User: How can a binder grip a site that combines an exposed strand edge, hydrophobic side chains and scattered charges? The target is a bacterial CinA family protein, and the starting design is an 80-residue minibinder.

Target: MDELVKKLIANNLTIASCESLTGGLFAASLTKVSGVSKVYKGSLITYQNDAKIRLLGLFNEEIGRYGVISEYTASFMALKTKELLDVDIALSFTGNAGPDTLEGKKVGLVYIGICIKDKIKVFECNFNGNRDEIRNQSIDFAKKILLDYLSGKDLI

Starting design: MTRAKLLALGIRKLLEYRDKLKKKKKKKKKKKKKVVFAQILVITPDVFIVAAIYFDENGIRYLEGEIVPLTDEQLEEAEQ

This is the structural model for those sequences.
Amino acid sequence: MDELVKKLIANNLTIASCESLTGGLFAASLTKVSGVSKVYKGSLITYQNDAKIRLLGLFNEEIGRYGVISEYTASFMALKTKELLDVDIALSFTGNAGPDTLEGKKVGLVYIGICIKDKIKVFECNFNGNRDEIRNQSIDFAKKILLDYLSGKDLI
Amino acid sequence: MTRAKLLALGIRKLLEYRDKLKKKKKKKKKKKKKVVFAQILVITPDVFIVAAIYFDENGIRYLEGEIVPLTDEQLEEAEQ
């Protein structure tokens, strides 16, 4: 996380997250770094469907159609968080950390979204392991994507 | 705006985005994208996400898209 925060500061880029399955783990990992308040504005913890509806304005019909473990919901979470917190970069995390299937979807299915400028990208990830391992892999993946972007390695 | 009118406008924006993707393919024949499936994600009344789904070289599925703001004129037209 130190390298990520240093690069965000150097580029004068602000960041936020909308976290479901990760429960604030990305924010907690980021805030361990001294000086992070220069770039980190905050996070929305939208753990349950009702929190997504109330905090983000996610439509109940879209939850029924796509579920919350989906590209749609990851896109919505990232977009709304970027708008609400007025940051340059917003991340979203929604998926199944286990131990049971959710929405008929397997354990380890995680959608990780990123919204920068007028662009959005959502990755469908399939992580292995227990609940903690899936949550940690989600954070590591998001960190890797951000570092690649800030190093000019973003493939779009 | 009704959901039906918003969806109709979103479909129009999706077709514009699909044409944009065709032009990109024509200019750069080698993209790192195996499969393109364009779709609409209607997020708010004043913006859309228009996107496509791809598989990269490693078989990772991802959505890539653009945020499309609507002008007040477009929103009024759609409400009729």
């Amino acid at each position: 996380m130190d390298e990520l925060v240093k690069k965000l500061i150097a580029n004068n880029l602000t960041i936020a997250s909308c976290e479901s399955l990760t429960g604030g783990l990305f924010a907690a990992s980021l805030t361990k770094v001294s000086g992070v308040s220069k770039v980190y504005k905050g996070s929305l913890i939208t753990y349950q469907n009702d929190a997504k509806i109330r905090l983000l304005g996610l439509f109940n019909e879209e939850i029924g159609r796509y579920g919350v473990i989906s590209e749609y919901t990851a896109s919505f979470m990232a977009l709304k968080t970027k708008e609400l917190l007025d940051v340059d970069i917003a991340l979203s995390f929604t998926g199944n950390a286990g131990p049971d299937t959710l929405e008929g979807k397997k354990v380890g299915l995680v959608y990780i979204g990123i919204c920068i400028k007028d662009k959005i990208k959502v990755f469908e990830c399939n992580f292995n392991g227990n609940r903690d391992e899936i949550r940690n892999q989600s954070i590591d993946f998001a960190k890797k994507i951000l570092l690649d972007y800030l190093s000019g390695k973003d493939l779009i | 705006m009704t959901r039906a009118k918003l969806l109709a406008l979103g479909i129009r924006k999706l077709l514009e985005y699909r044409d944009k993707l065709k032009k990109k393919k024509k200019k750069k024949k080698k993209k790192k994208k195996k499969v393109v499936f364009a779709q609409i994600l209607v997020i708010t009344p004043d913006v859309f996400i228009v996107a496509a789904i791809y598989f990269d070289e490693n078989g990772i599925r991802y959505l890539e898209g653009e945020i499309v703001p609507l002008t007040d004129e477009q929103l009024e037209e759609a409400e009729q």

Model: It must satisfy backbone hydrogen bonds while matching the side chains around them. Initially, the binder's third strand pairs with the target's backbone from D118 to E124, and its first strand lies against the target helix bearing Y72, F76 and L79. All structures and binding effects here are computed, not measured.

User: What do the binder mutations K25L, L41F and E64V do?

Model: The predicted effect is strongly negative. Originally, helical K25 has no steady contact, first-strand L41 rests on target Y72, and third-strand E64 grazes target I120, K121 and I156. The variant has no reliable pose, so the cause is unresolved.

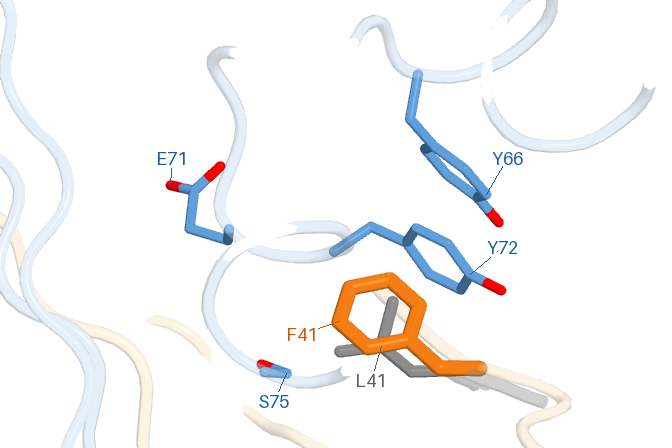
L41F near target Y66, E71, Y72 and S75, with the old side chain gray, the new one orange and target residues blue. These views use one predicted model apiece and draw its polar contacts as dashes; some don't hold up in repeat predictions, and the text doesn't count them.

User: What about K32L with Y62F?

Model: This step also has a large negative predicted effect. Loop residue K32 only brushes target L155, while third-strand Y62 lies against target K121 and F123. Removing a charge and a hydroxyl leaves the binding arrangement uncertain, and those contacts don't explain why.

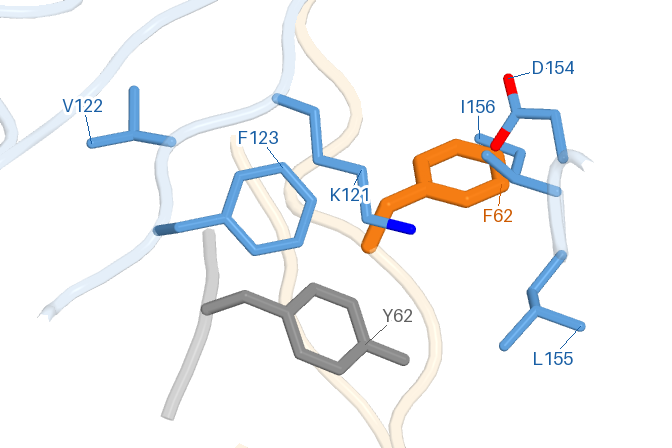
Y62F overlaid on the earlier pose, near target K121, V122 and F123.

User: And L41F, T44S and P69R?

Model: The predicted effect is positive, making this the best design so far. The F41 ring extends leucine's contact with target Y72 to Y66 and E71. On the third strand, R69 forms a salt bridge with target E83 where proline had no steady contact. These gains plausibly outweigh the losses: first-strand S44 gives up threonine's contact with target K80, and binder I43 and I49 leave target Y72 and S75, respectively.

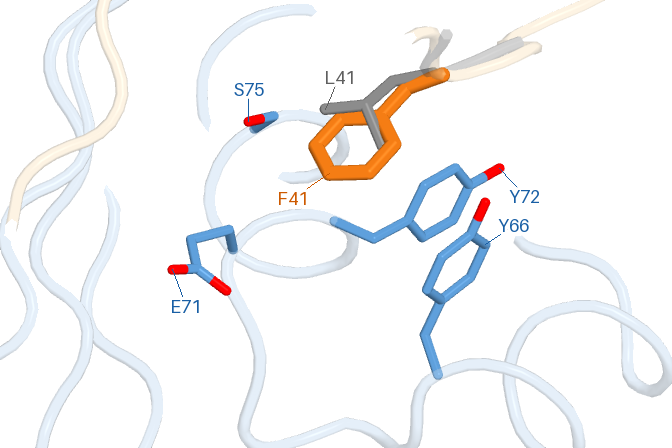
L41F beside target Y66, E71, Y72 and S75.

User: Building on that, how do V42I, I60L and I67V fare?

Model: Their predicted effect is positive, and all three carry forward. First-strand I42 keeps the backbone hydrogen bond to target Y72. On the third strand, L60 settles against target F123 and F141, which isoleucine only skimmed, and V67 adds target I120 to its contacts with L79 and D118. Binder I43 also regains target Y72. Better hydrophobic fit is a likely reason, though the credit is shared.

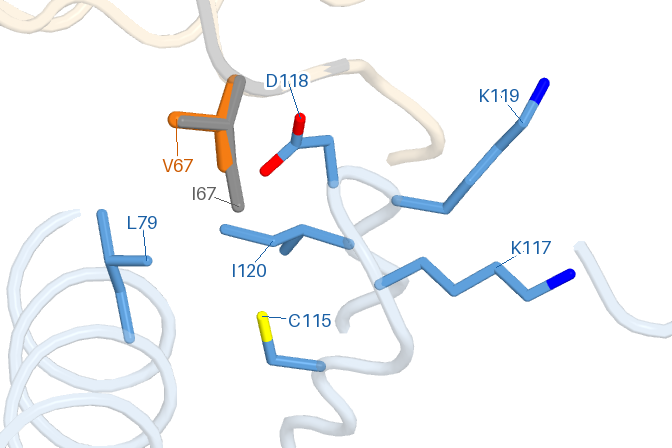
I67V among target L79, D118, K119 and I120.

User: What happens with F41L, L60E and E66F?

Model: The predicted effect is negative. Leucine at 41 keeps only target Y72, charged E60 leaves the target's F123 and F141 rings, and third-strand F66 cannot maintain glutamate's salt bridge to target K119. Any of these losses could matter.

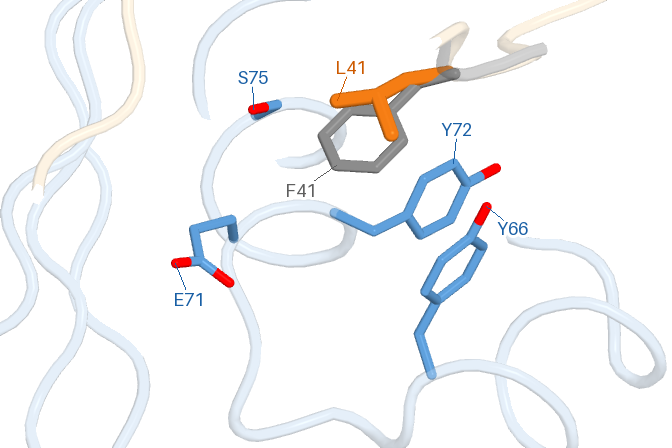
F41L beside target Y66, E71, Y72 and S75.

User: Suppose the mutations are F41D and I49Y?

Model: For this pair the predicted effect is sharply negative, with no dependable pose. Aspartate replaces a ring beside target Y72 and acidic E71, risking repulsion. Tyrosine may crowd the space where second-strand I49 meets target I120.

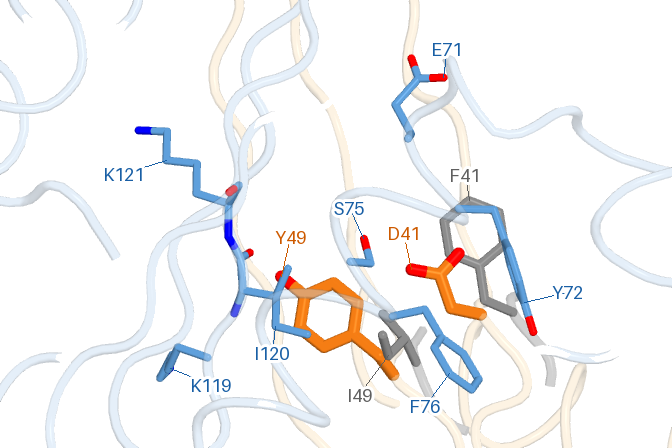
F41D and I49Y overlaid on the earlier pose, near target E71, Y72, S75 and I120.

User: How about R61K and R69L?

Model: A large negative effect is predicted, and the binder cannot be placed confidently. Third-strand R61 forms salt bridges with target E71 and E124, and R69 with target E83 and D118. Lysine keeps the charge but lacks arginine's reach and multiple hydrogen-bonding nitrogens, while leucine removes the charge entirely. Either could be responsible.

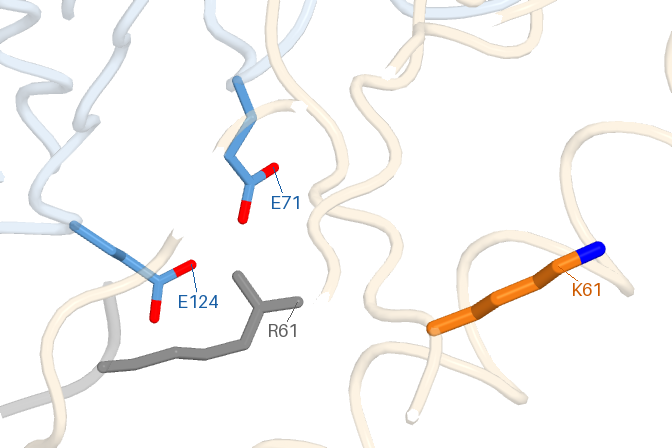
R61K overlaid on the earlier pose, near target E71 and E124.

User: What comes of F41L, V67I and R69P?

Model: These reversions have a negative predicted effect. L41 loses target Y66 and E71, I67 loses target I120, and P69 forfeits both salt bridges. That supports the replaced residues as a group without separating their contributions.

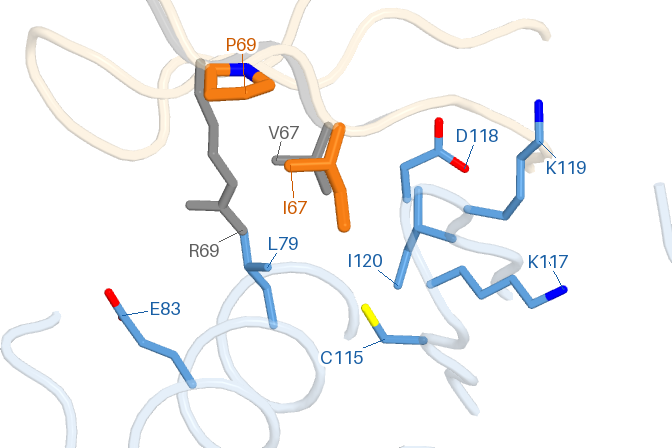
V67I and R69P near target L79, E83, D118 and I120.

User: And I49V, L63I and E66A?

Model: Here the predicted effect is negative. V49 still touches target I120, and third-strand I63 retains leucine's contacts with target E71 and V122, including the V122 backbone pairing. The clearest losses are the bridge from binder E66 to target K119 and binder I43's contact with target Y72, though smaller changes in fit may contribute.

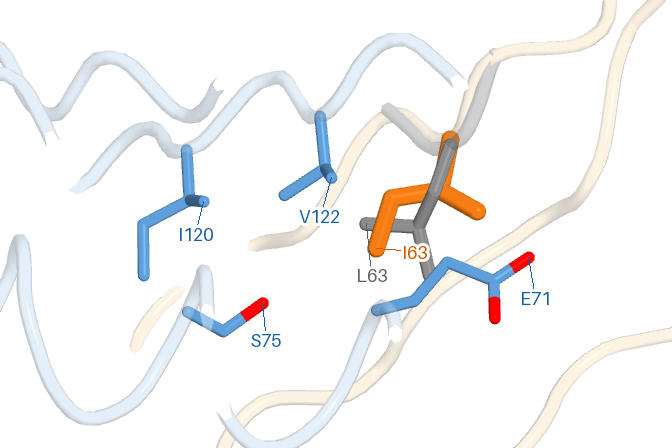
L63I near target E71, S75, I120 and V122.

User: What does L60F with R61H do?

Model: The predicted effect is heavily negative, and no convincing complex emerges. Phenylalanine may fit target F123 and F141 differently from leucine. Histidine, short and mostly uncharged, is unlikely to reproduce arginine's bridges to target E71 and E124.

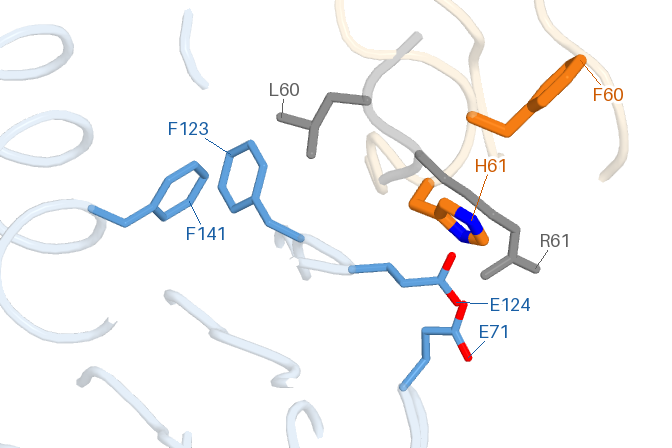
R61H and L60F overlaid on the earlier pose, near target E71, F123, E124 and F141.

User: How do K30R, L60R and Y62W compare?

Model: The predicted effect is about neutral, so the best design so far stands. Loop position 30 has no steady contact either way. R60 abandons target F123 and F141, while W62 keeps target F123 and trades K121 for I156. Binder F41 gains target S75. Either these changes compensate, or the packing at 60 is dispensable.

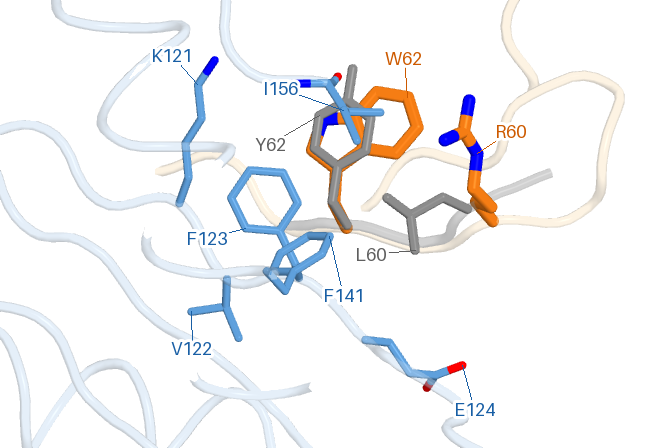
Y62W and L60R near target K121, F123, F141 and I156.

User: What about K24V, I42Y and G65L?

Model: Together they have a strongly negative predicted effect and no trustworthy pose. Removing helical K24 should ease repulsion from target K119, and tyrosine could in principle keep the backbone bond from 42 to target Y72. However, both strand mutations add bulk. Third-strand G65 pairs with target I120's backbone and may have no room for a side chain.

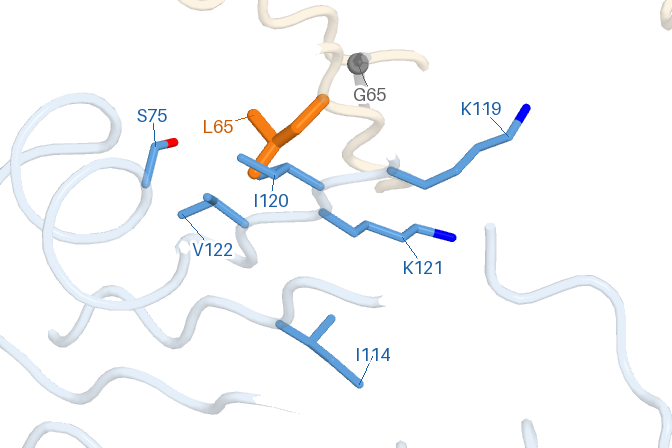
G65L overlaid on the earlier pose, near target S75, I120 and V122.

User: And K24R with R61L?

Model: The effect is predicted to be very negative, leaving the pose undefined. R24 preserves the positive charge previously near target K119, while L61 cannot bridge to target E71 or E124. Three different replacements of R61 now coincide with large losses, suggesting arginine matters, although none is tested alone.

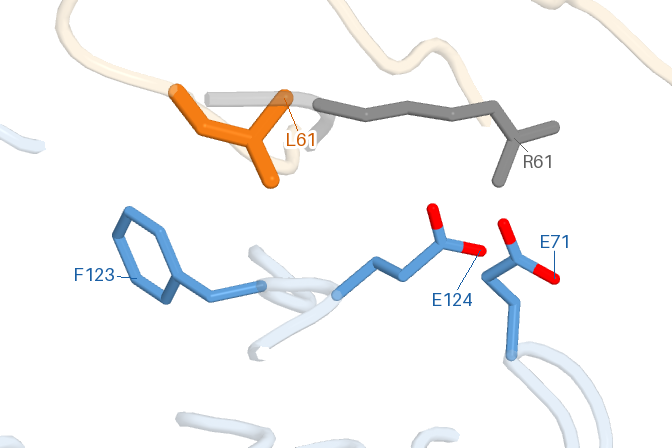
R61L overlaid on the earlier pose, near target E71, F123 and E124.

User: What follows from I40P and Y62V?

Model: The predicted effect is strongly positive, and this becomes the best design so far. Loop position 40 still only grazes target Y66, and V62 touches target K121 and F123 as tyrosine does. Binder F41 and I49 gain target S75, while I43 loses target Y72. These modest shifts don't explain so large a gain. Proline may stiffen the loop, and valine may favor the strand conformation.

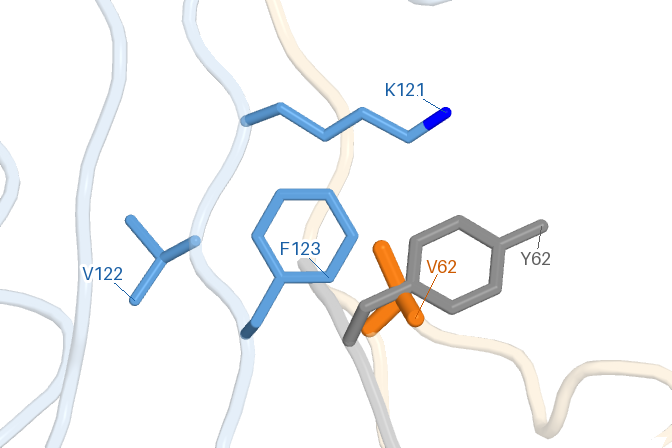
Y62V beside target K121, V122 and F123.

User: From there, what do K23A, K29G and E57D do?

Model: Their predicted effect is essentially neutral, and they are not kept. Helix position 23 and loop positions 29 and 57 lack steady target contacts before and after, which fits the unchanged result.

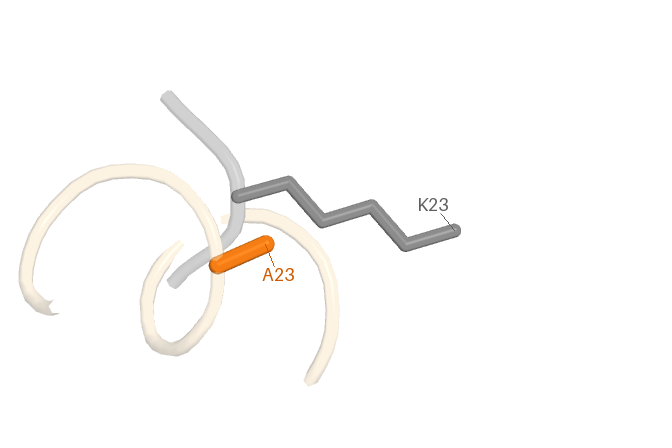
K23A, with no target residue close enough to draw.

User: How does K28Y with G65W fare?

Model: This step's predicted effect is large and negative, with no credible pose. Tyrosine removes the charge that links helical K28 to target D154. Tryptophan puts a bulky ring where glycine pairs with target I120. As with G65L, crowding is plausible, but accompanying mutations prevent a firm attribution.

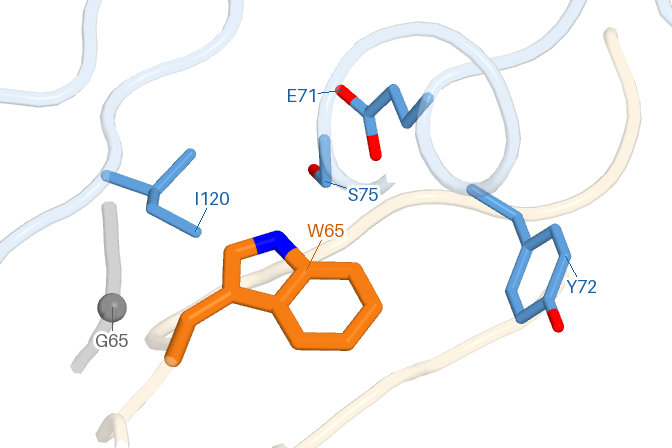
G65W near target E71, Y72, S75 and I120.

User: What about R3K, I42M and I49V?

Model: The predicted effect is negative. In the binder's helix, K3 keeps the bridge to target E62 and adds one to target E61, but loses arginine's packing against target R65. M42 preserves the backbone bond to target Y72, and V49 keeps target I120 but loses S75. Reduced packing may outweigh the extra charge pair.

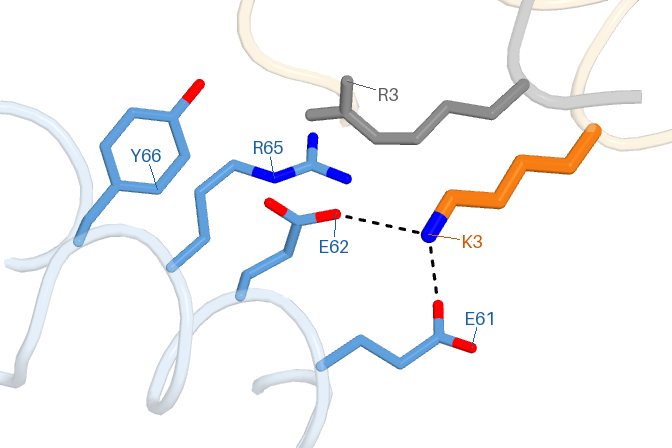
R3K near target E61, E62, R65 and Y66.

User: And I42V, Y54Q and E66M?

Model: A strongly negative effect is predicted, and the binder's placement becomes uncertain. Valine at 42 already supports the bond to target Y72 in the starting design. Second-strand Y54 makes only slight contact with target K121, though it could support the binder's fold. Methionine cannot replace E66's salt bridge to target K119, a possible contributor.

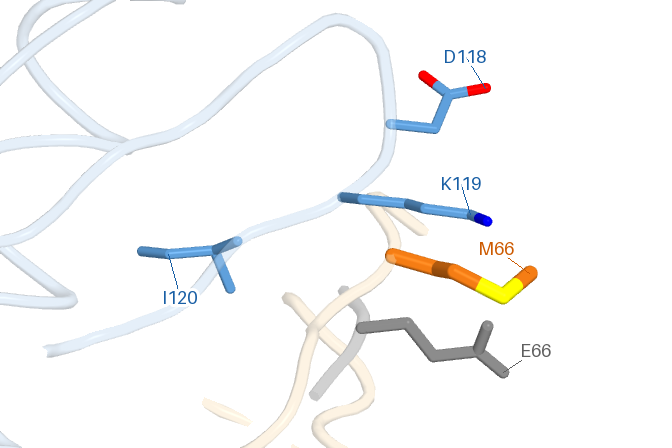
E66M near target D118, K119 and I120.

User: Which design is best overall, and what does this target want?

Model: The best comes from the I40P and Y62V step and also carries L41F, V42I, T44S, I60L, I67V and P69R. Its modelled interface is confident, and its predicted binding is far better than the start's.

Final design: MTRAKLLALGIRKLLEYRDKLKKKKKKKKKKKKKVVFAQPFIISPDVFIVAAIYFDENGLRVLEGEVVRLTDEQLEEAEQ

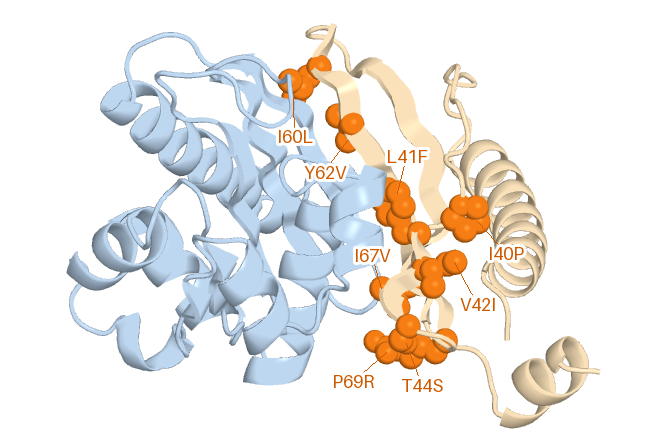
The whole final complex, with the target pale blue, the binder pale orange and side chains that differ from the start as orange spheres.

The predictions favor a binder strand whose positions 61, 63, 65 and 67 pair with the backbones of target E124, V122, I120 and D118. They favor glycine at 65, valine at 62 and 67, leucine at 63, and proline at loop position 40. Against the target helix, they favor an aromatic ring at 41 beside target Y66 and Y72, with isoleucines at 42, 43 and 49. Binder L60 covers target F123 and F141, but appears more replaceable.

Around this core, the predictions favor complementary charges: binder R61 by target E71, binder E66 by target K119, and binder R69 by target E83 and D118. They disfavor bulk at 65, replacing R61, removing the charge at 66 or 69, and abandoning the ring at 41. Because every step combines mutations, each single-position preference remains an inference.